Engineer: The target is a type II toxin-antitoxin system RelE/ParE family toxin from Microbacteriaceae: MIQTFAENDTERVWQRVHVRKFGPDLQRIANRKLLILDAAETINDLRVPPGNRLEQLQGNRKDQHSIRVNDQWRICFTWTPAGPIDVEITDYH

The starting antibody Fv has its heavy (HC) and light (LC) chains each numbered sequentially: VH: EVQLVQSGAEVKKPGASVKVSCKASGYSFRKYFIHWVRQAPGQGLEWIGYIHLSNLTTTYRRKFQGRVTMTADTSTSTVYMELSSLRSEDTAVYYCARLNVILYALAYWGQGTLVTVSS VL: DVQVTQSPSSLSASVGDRVTITCRSSQSLRESDGVNYLSWYLHKPGKAPQLLIYEGSNRLSGVPDRFSGSGSGTDFTLTISSLQPEDFATYYCQQEFDYQGTFGQGTKVEIK

Structure prediction before any mutation:
């Protein structure tokens, strides 16, 4: 289960509250990806569906992972035994 | 294995309320969305709303707003749907269904509960 | 709210026939991730509805391969390539991507 969010806008998407900086289709897709993240018991559960394109981040973020929302947006998080923390919808461009 | 077992049939008078239960079983169930759908005689399926069990938020179809309340008892893995101010057109079979978040579709359904509203 | 409309409302067919059922949405169900957010269900009298197709075209495990979903955006089709006696049922499309789950009105398939 998701333990914490790194920002308020991501938590609002989780709660299905409108966030002005995200378009309505992005909010719906991101909400679905957050549901998949919340349901995961292990990091490898996130390889399904394959469109998640689970990645481990690099450099000083190597303890973090991401899953794809669309070509522009990903969800970044740190995986812990209790579940994902510091969950954030991130613009990759 | 996910199973959803609903409470038994009910007969109610107009103006009363009904509370239908849906007990989820199966330790592997990780989906926390329970939807309610009904079918009146001779009609199609009608979505009522859902409850998200991980955060206890609810969303109701606009026509039911103000008459429907969905609650959960997490200690018994049971969801309740209460419909108030019953009218004859509320006579229907009421189903609970669980969203599979991987499929994004209602993959698991309860057996249905007939609610009859008659004077 | 997003509306979905099915056609036909009913049909009669013989065993072995190819059957098509259409579902039209009032707005596109294809999102920026490239996915069509539409599902198809089968409902037989006295039983709970059963999921057949999700994401427009993906068959649920255990569903016979004579069932297929196709289409994109606003227009979707469920096809039964060779109707069997057990396929007598009412079929529904559904969207819930706008958080207001909406079923089509149903298509009753009767076997001659």
């Amino acid at each position: 289960m998701i333990q914490t969010f790194a920002e308020n806008d991501t938590e609002r998407v989780w709660q299905r509250v409108h966030v002005r900086k995200f378009g309505p289709d992005l909010q719906r897709i991101a909400n679905r990806k957050l549901l998949i993240l919340d349901a995961a018991e292990t990091i490898n559960d996130l390889r399904v569906p394959p469109g998640n394109r689970l990645e481990q981040l690099q450099g000083n973020r190597k303890d973090q992972h991401s899953i794809r929302v669309n070509d522009q947006w990903r969800i970044c998080f740190t995986w812990t035994p209790a579940g994902p923390i510091d969950v954030e919808i991130t613009d990759y461009h | 294995e996910v199973q959803l077992v609903q409470s038994g049939a009910e007969v109610k008078k107009p103006g009363a309320s009904v509370k239908v239960s849906c007990k989820a079983s199966g330790y592997s169930f990780r989906k926390y969305f329970i939807h309610w759908v009904r079918q009146a005689p001779g009609q199609g399926l009608e979505w009522i709303g859902y409850i998200h069990l991980s955060n206890l938020t609810t969303t109701y179809r606009r026509k039911f707003q103000g008459r429907v309340t969905m609650t959960a008892d997490t200690s018994t893995s049971t969801v309740y749907m209460e419909l108030s101010s019953l009218r004859s057109e509320d006579t229907a079979v009421y189903y609970c269904a669980r969203l599979n978040v991987i499929l994004y579709a209602l993959a698991y359904w309860g057996q249905g509960t007939l609610v009859t509203v008659s004077s | 709210d997003v509306q979905v409309t099915q056609s036909p409302s009913s049909l009669s067919a013989s065993v072995g026939d190819r059957v098509t059922i259409t579902c039209r949405s009032s707005q596109s169900l294809r999102e920026s991730d490239g996915v069509n957010y539409l599902s198809w269900y089968l409902h037989k009298p006295g039983k709970a509805p059963q999921l057949l197709i999700y994401e427009g075209s993906n068959r649920l495990s255990g569903v016979p391969d004579r069932f297929s979903g196709s289409g994109s955006g606003t227009d979707f089709t469920l096809t039964i390539s060779s109707l069997q006696p057990e396929d007598f049922a009412t079929y529904y499309c559904q969207q819930e991507f706008d958080y207001q789950g909406t079923f089509g009105q149903g298509t009753k398939v009767e076997i001659k």

Analyst: Every structure and change in binding here is a computational prediction, not a laboratory measurement.

Engineer: The first step is HC R30K, in CDR-H1, where the arginine has no steady target contact. What happens?

Analyst: It ranks about the same, so the start remains the parent sequence. The lysine rests against target Met1, to no evident benefit.

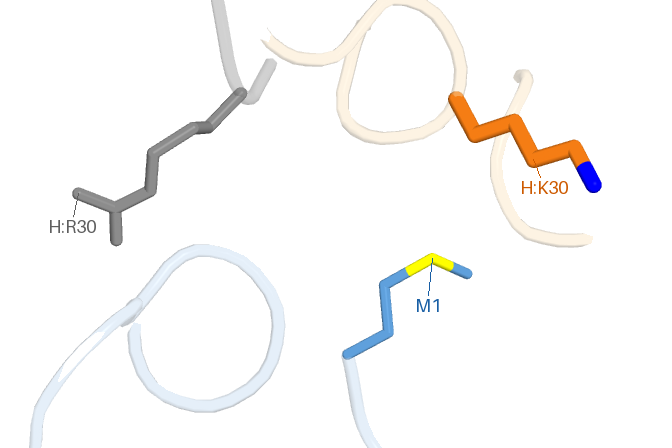
HC R30K near target Met1, with the old binder overlaid on the new pose, the old side chain gray, the new one orange and target residues blue. Dashes in these pictures mark polar contacts in a single prediction; the description keeps to bonds found in a majority of the models.

Engineer: What about HC R30K together with HC Y104F? That CDR-H3 tyrosine lies against target Arg32.

Analyst: The ranking is again level, and neither is kept. HC Lys30 makes no lasting contact, while HC Phe104 still meets target Arg32, suggesting the hydroxyl is dispensable. That arginine trades its bonds to LC Glu55 and the HC Ile102 backbone for a salt bridge with LC Glu96.

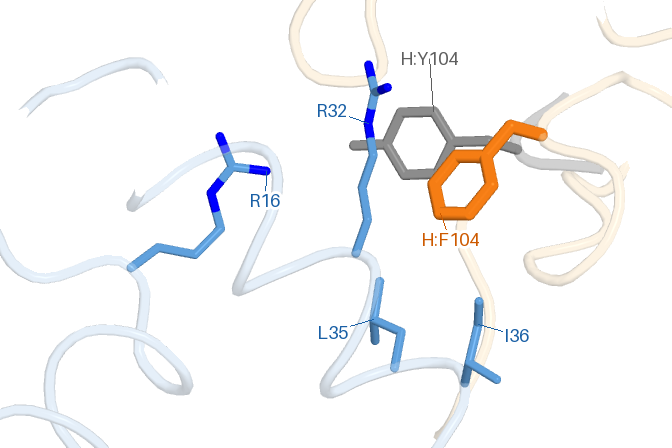
HC Y104F with target Arg16, Arg32, Leu35 and Ile36.

Engineer: Next come HC N55I and LC Y37F. The CDR-H2 asparagine has no regular partner, and the CDR-L1 tyrosine packs against target Arg32 and hydrogen-bonds to it.

Analyst: The pair is predicted to stabilize the complex, and both enter the parent sequence. HC Ile55 reaches target Trp14 and Gln15, while LC Phe37 keeps the packing without the hydrogen bond. HC Ser54 now bonds to target Asp38, and HC Lys31 to the backbone of target Ala39. Nonpolar contact with the tryptophan may help, but the two mutations' effects cannot be separated.

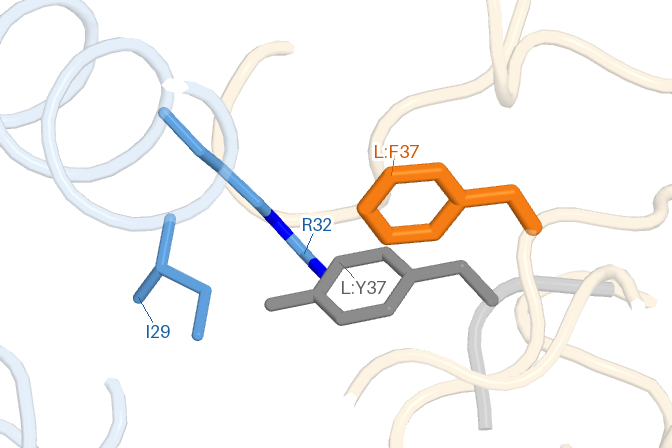
LC Y37F with target Ile29 and Arg32.

Engineer: LC Tyr99, in CDR-L3, touches target Arg16, Arg28 and Asn31. How does LC Y99D fare?

Analyst: It ranks far worse and is dropped. The aspartate forms a salt bridge with target Arg16, but the ring's packing disappears, and HC Lys31 and HC His52 lose contacts too. One charge pair apparently cannot replace a broad surface spanning three residues.

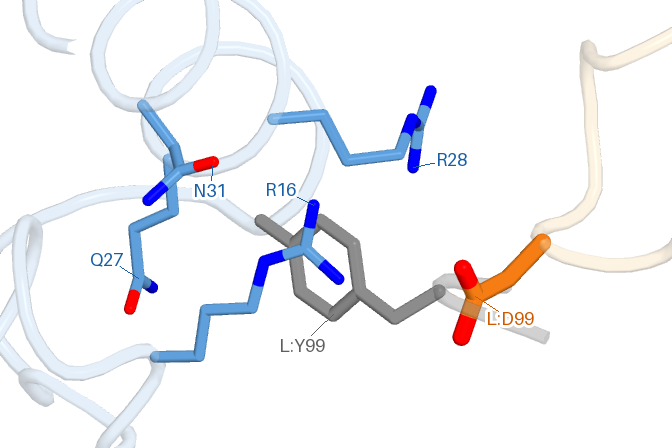
LC Y99D with target Arg16, Gln27, Arg28 and Asn31.

Engineer: And HC I102F? This CDR-H3 isoleucine sits against target Ile36, Val48 and Pro49.

Analyst: That is predicted to destabilize the complex, so isoleucine stays. The phenylalanine contacts target Ile36 and Ala39 on the helix but leaves the loop residues Val48 and Pro49. A branched aliphatic side chain probably fits between helix and loop better than a flat ring.

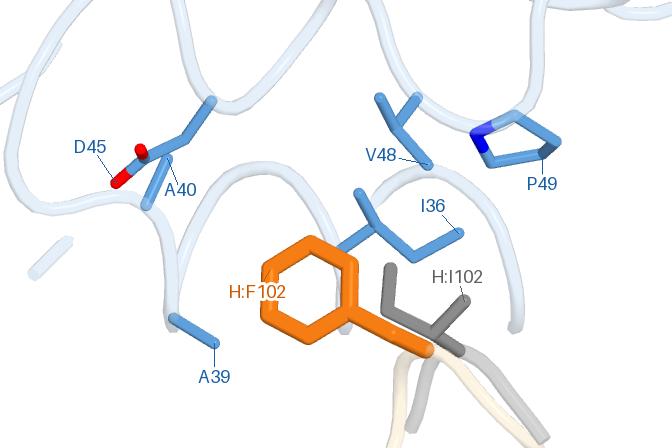
HC I102F with target Ile36, Ala39, Val48 and Pro49.

Engineer: HC Tyr104 now hydrogen-bonds to target Arg16 as well as touching Arg32. What does HC Y104I do?

Analyst: The variant ranks worse and is set aside. Isoleucine still touches target Arg32, but the Arg16 bond goes, as does the one between HC Ser54 and target Asp38. Since phenylalanine was tolerated in an earlier parent sequence, the ring likely matters more than the hydroxyl.

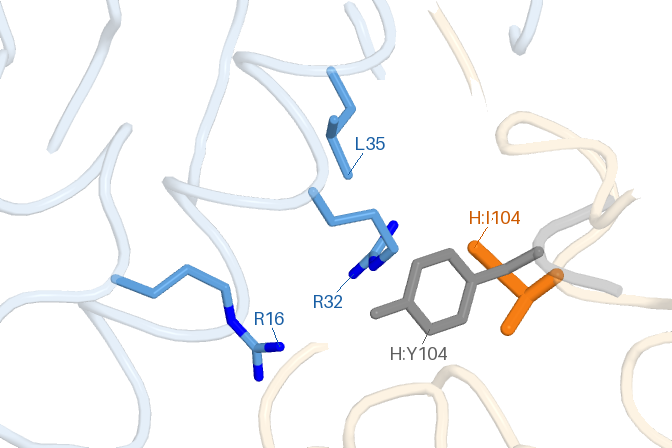
HC Y104I with target Arg16, Arg32 and Leu35.

Engineer: In CDR-H2, HC Ser54 has that hydrogen bond to target Asp38. What about HC S54Y?

Analyst: A large destabilization is predicted, and serine remains. The tyrosine leans on target Trp14 without bonding to Asp38, and HC Lys31 and HC Tyr32 lose target Ala39. Its bulk may push the neighboring loop off the helix.

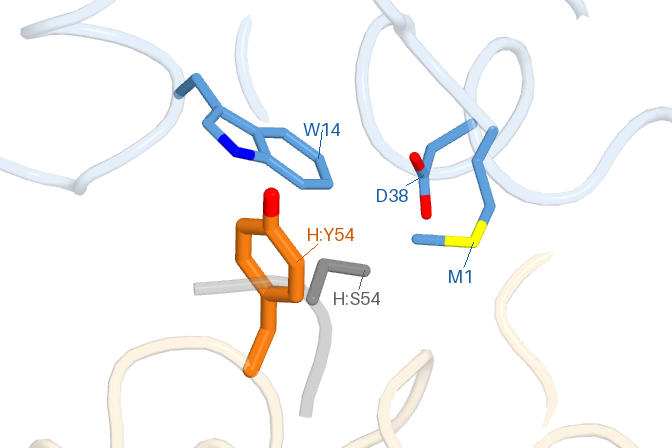
HC S54Y with target Met1, Trp14 and Asp38.

Engineer: And HC S54F, replacing the same partner of target Asp38?

Analyst: It also ranks far worse and is discarded. The phenylalanine meets target Met1, while HC Ile55 loses target Trp14. Both rings seem to sacrifice a short polar link and disturb nearby packing.

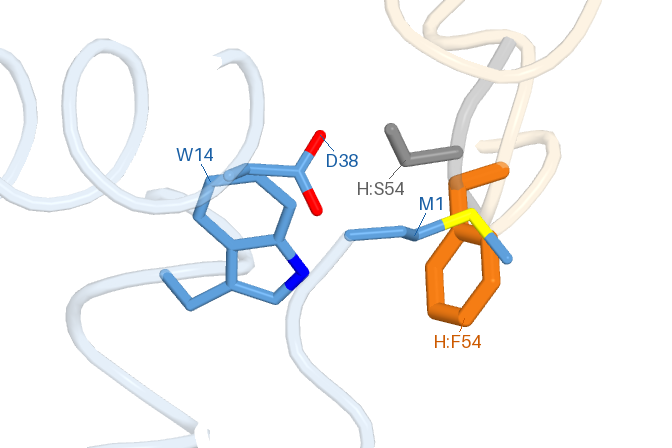
HC S54F with target Met1, Trp14 and Asp38.

Engineer: LC Glu55, in CDR-L2, forms a salt bridge with target Arg32. What follows from LC E55Y?

Analyst: It is predicted to destabilize the complex greatly, so glutamate stays. The tyrosine lies against target Pro49, target Arg32 turns to other LC partners, and CDR-H1 loses contacts with target Ala39. The same bridge vanished harmlessly in the second step, so the added bulk or the missing negative charge may matter more than that particular pairing.

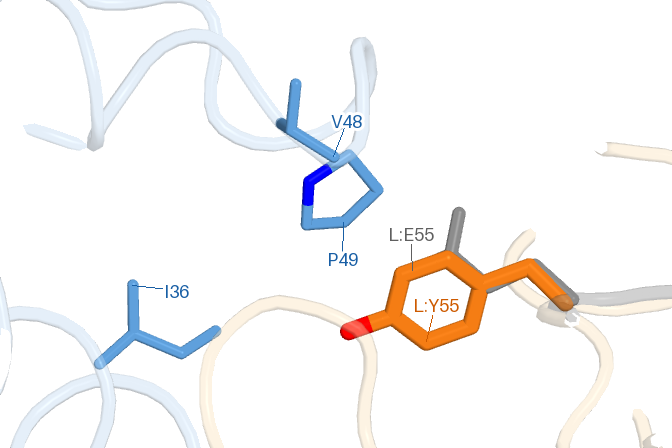
LC E55Y with target Ile36, Val48 and Pro49, the old binder overlaid on the new pose.

Engineer: How about HC H52L? That CDR-H2 histidine rests on target Trp14.

Analyst: It ranks far worse than the parent sequence, which stands. Leucine only grazes target Trp14 and Leu35, and HC Ser54 loses its bond to target Asp38. The flat, polar ring may both suit the tryptophan and position the loop.

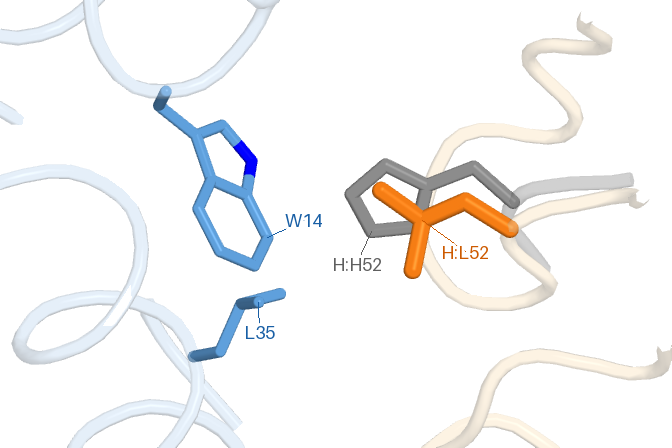
HC H52L with target Trp14 and Leu35.

Engineer: Next is LC E31D, in CDR-L1. The glutamate contacts target Asp25, Arg28 and Ile29, forming a salt bridge with the arginine while sitting near the aspartate's like charge.

Analyst: This ranks better and joins the parent sequence. LC Asp31 keeps only target Ile29, but LC Ser32 gains hydrogen bonds to target Asp25, and HC Ile102 regains its backbone bond to target Arg32. The shorter side chain plausibly eases repulsion enough to outweigh the lost bridge.

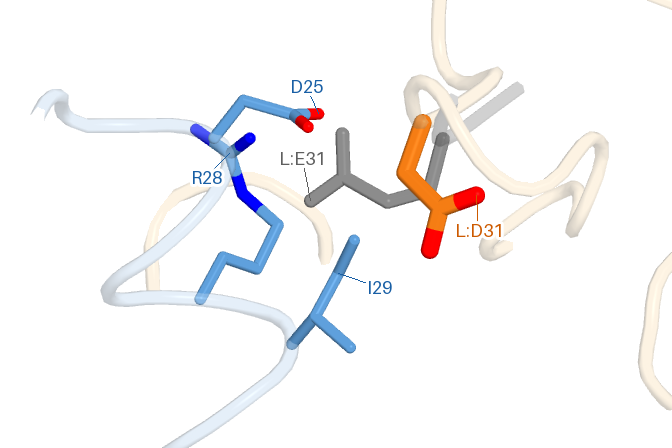
LC E31D with target Asp25, Arg28 and Ile29.

Engineer: HC Phe33, in CDR-H1, lies against target Arg16 and Leu35. What does HC F33Q bring?

Analyst: The prediction is a more stable complex, so it is carried forward. Glutamine hardly reaches either residue, while HC Tyr104 gains contact with target Leu35. Removing one ring may make room for another, though the contacts do not fully explain the gain.

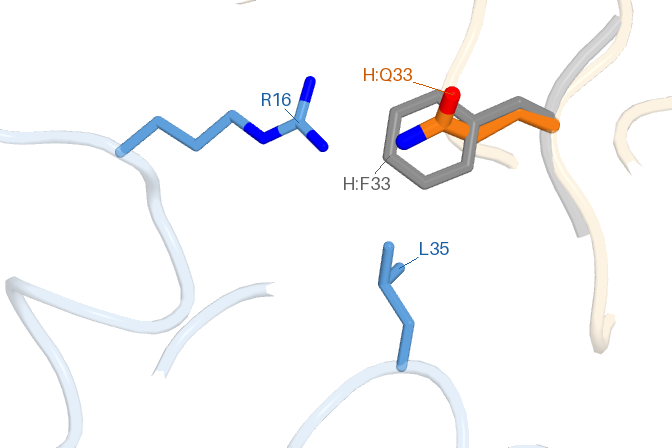
HC F33Q with target Arg16 and Leu35.

Engineer: Now HC S54H with LC Y99Q. The serine bonds to target Asp38, and the tyrosine covers target Arg16 and Asn31.

Analyst: Together they rank worse, and neither is retained. HC His54 keeps the bond to target Asp38 and also touches Met1, Ile2 and Trp14. LC Gln99 bonds to target Arg16 but gives up Asn31. Losing the tyrosine ring could be the cost, as with LC Y99D, but so could bulk at HC position 54.

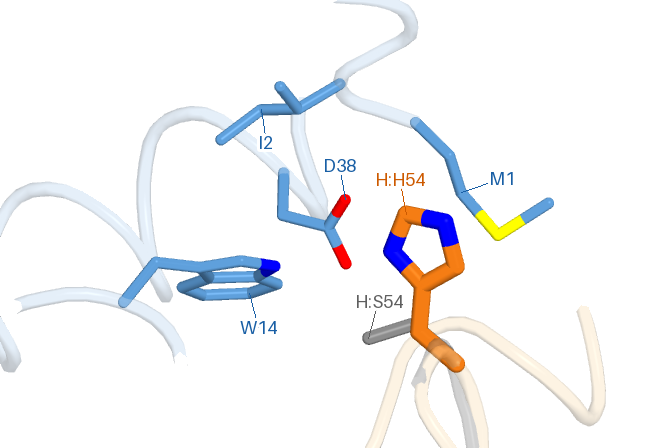
HC S54H with target Met1, Ile2, Trp14 and Asp38.

Engineer: In the current parent sequence, HC Arg30 touches target Met1. What about HC R30N?

Analyst: The ranking hardly moves, and arginine stays. Asparagine just brushes target Met1, while HC Ser28 gains a hydrogen bond to target Glu41. Taken with the lysine result, this suggests a tolerant position.

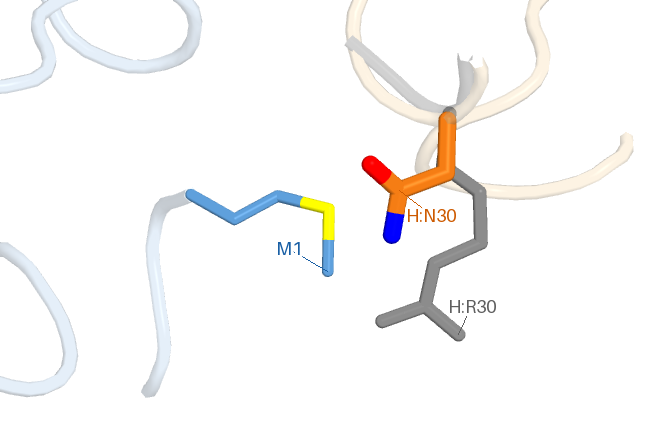
HC R30N with target Met1.

Engineer: And LC D33L? This CDR-L1 aspartate now forms a salt bridge with target Arg68.

Analyst: Predicted stability is essentially unchanged, so the parent sequence holds. Leucine contacts target Ile29 and Asn70 instead, perhaps an even trade of charge pairing for packing.

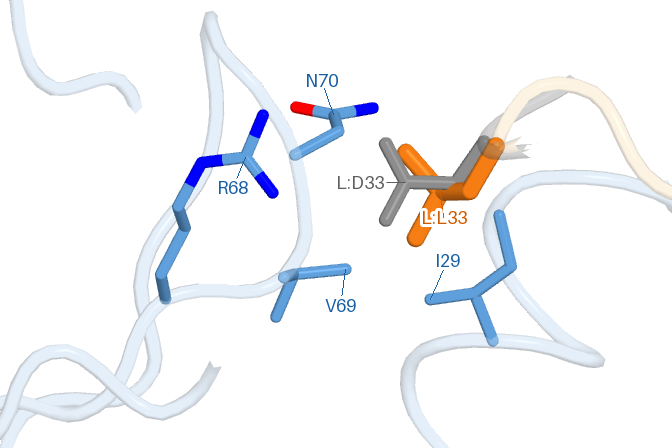
LC D33L with target Ile29, Arg68, Val69 and Asn70.

Engineer: Which variant ranks best overall?

Analyst: The one carrying HC F33Q, HC N55I, LC E31D and LC Y37F. It ranks far better than the start, and its interface is predicted with confidence.

Its sequence is: VH: EVQLVQSGAEVKKPGASVKVSCKASGYSFRKYQIHWVRQAPGQGLEWIGYIHLSILTTTYRRKFQGRVTMTADTSTSTVYMELSSLRSEDTAVYYCARLNVILYALAYWGQGTLVTVSS VL: DVQVTQSPSSLSASVGDRVTITCRSSQSLRDSDGVNFLSWYLHKPGKAPQLLIYEGSNRLSGVPDRFSGSGSGTDFTLTISSLQPEDFATYYCQQEFDYQGTFGQGTKVEIK

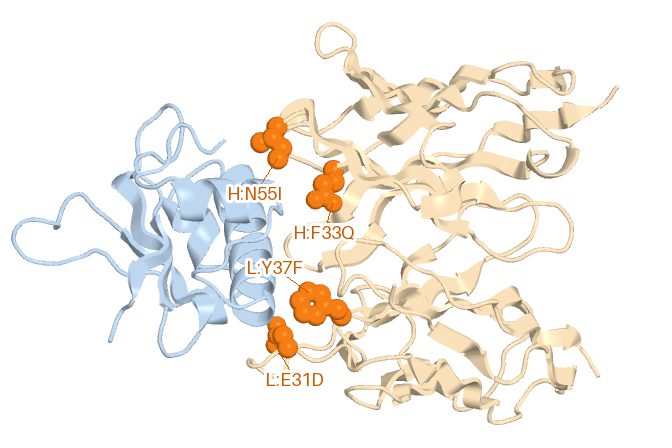
The whole final complex, with the target pale blue, the binder pale orange and side chains that differ from the start as orange spheres.

Engineer: What does this target want from a binder?

Analyst: Around target Trp14, Gln15 and Asp38, the predictions favor histidine at HC 52 and a small hydrogen-bonding serine at HC 54. Isoleucine at HC 55 fits there too, though its support comes only in combination with LC Y37F. The nonpolar patch of target Ile36, Val48 and Pro49 suits a branched aliphatic residue at HC 102.

Around target Arg16, Asn31 and Arg32, they favor aromatic rings at LC 99 and HC 104, with glutamate at LC 55. Near target Asp25, the shorter aspartate is preferred to glutamate at LC 31, and beside target Leu35, glutamine is preferred to phenylalanine at HC 33. HC 30 and LC 33 appear more forgiving.

The predictions argue against large rings at HC 54, HC 102 and LC 55, and against removing those at HC 52, HC 104 and LC 99. An added salt bridge or contact is no assurance of better predicted binding, particularly when neighboring loops lose their own hold.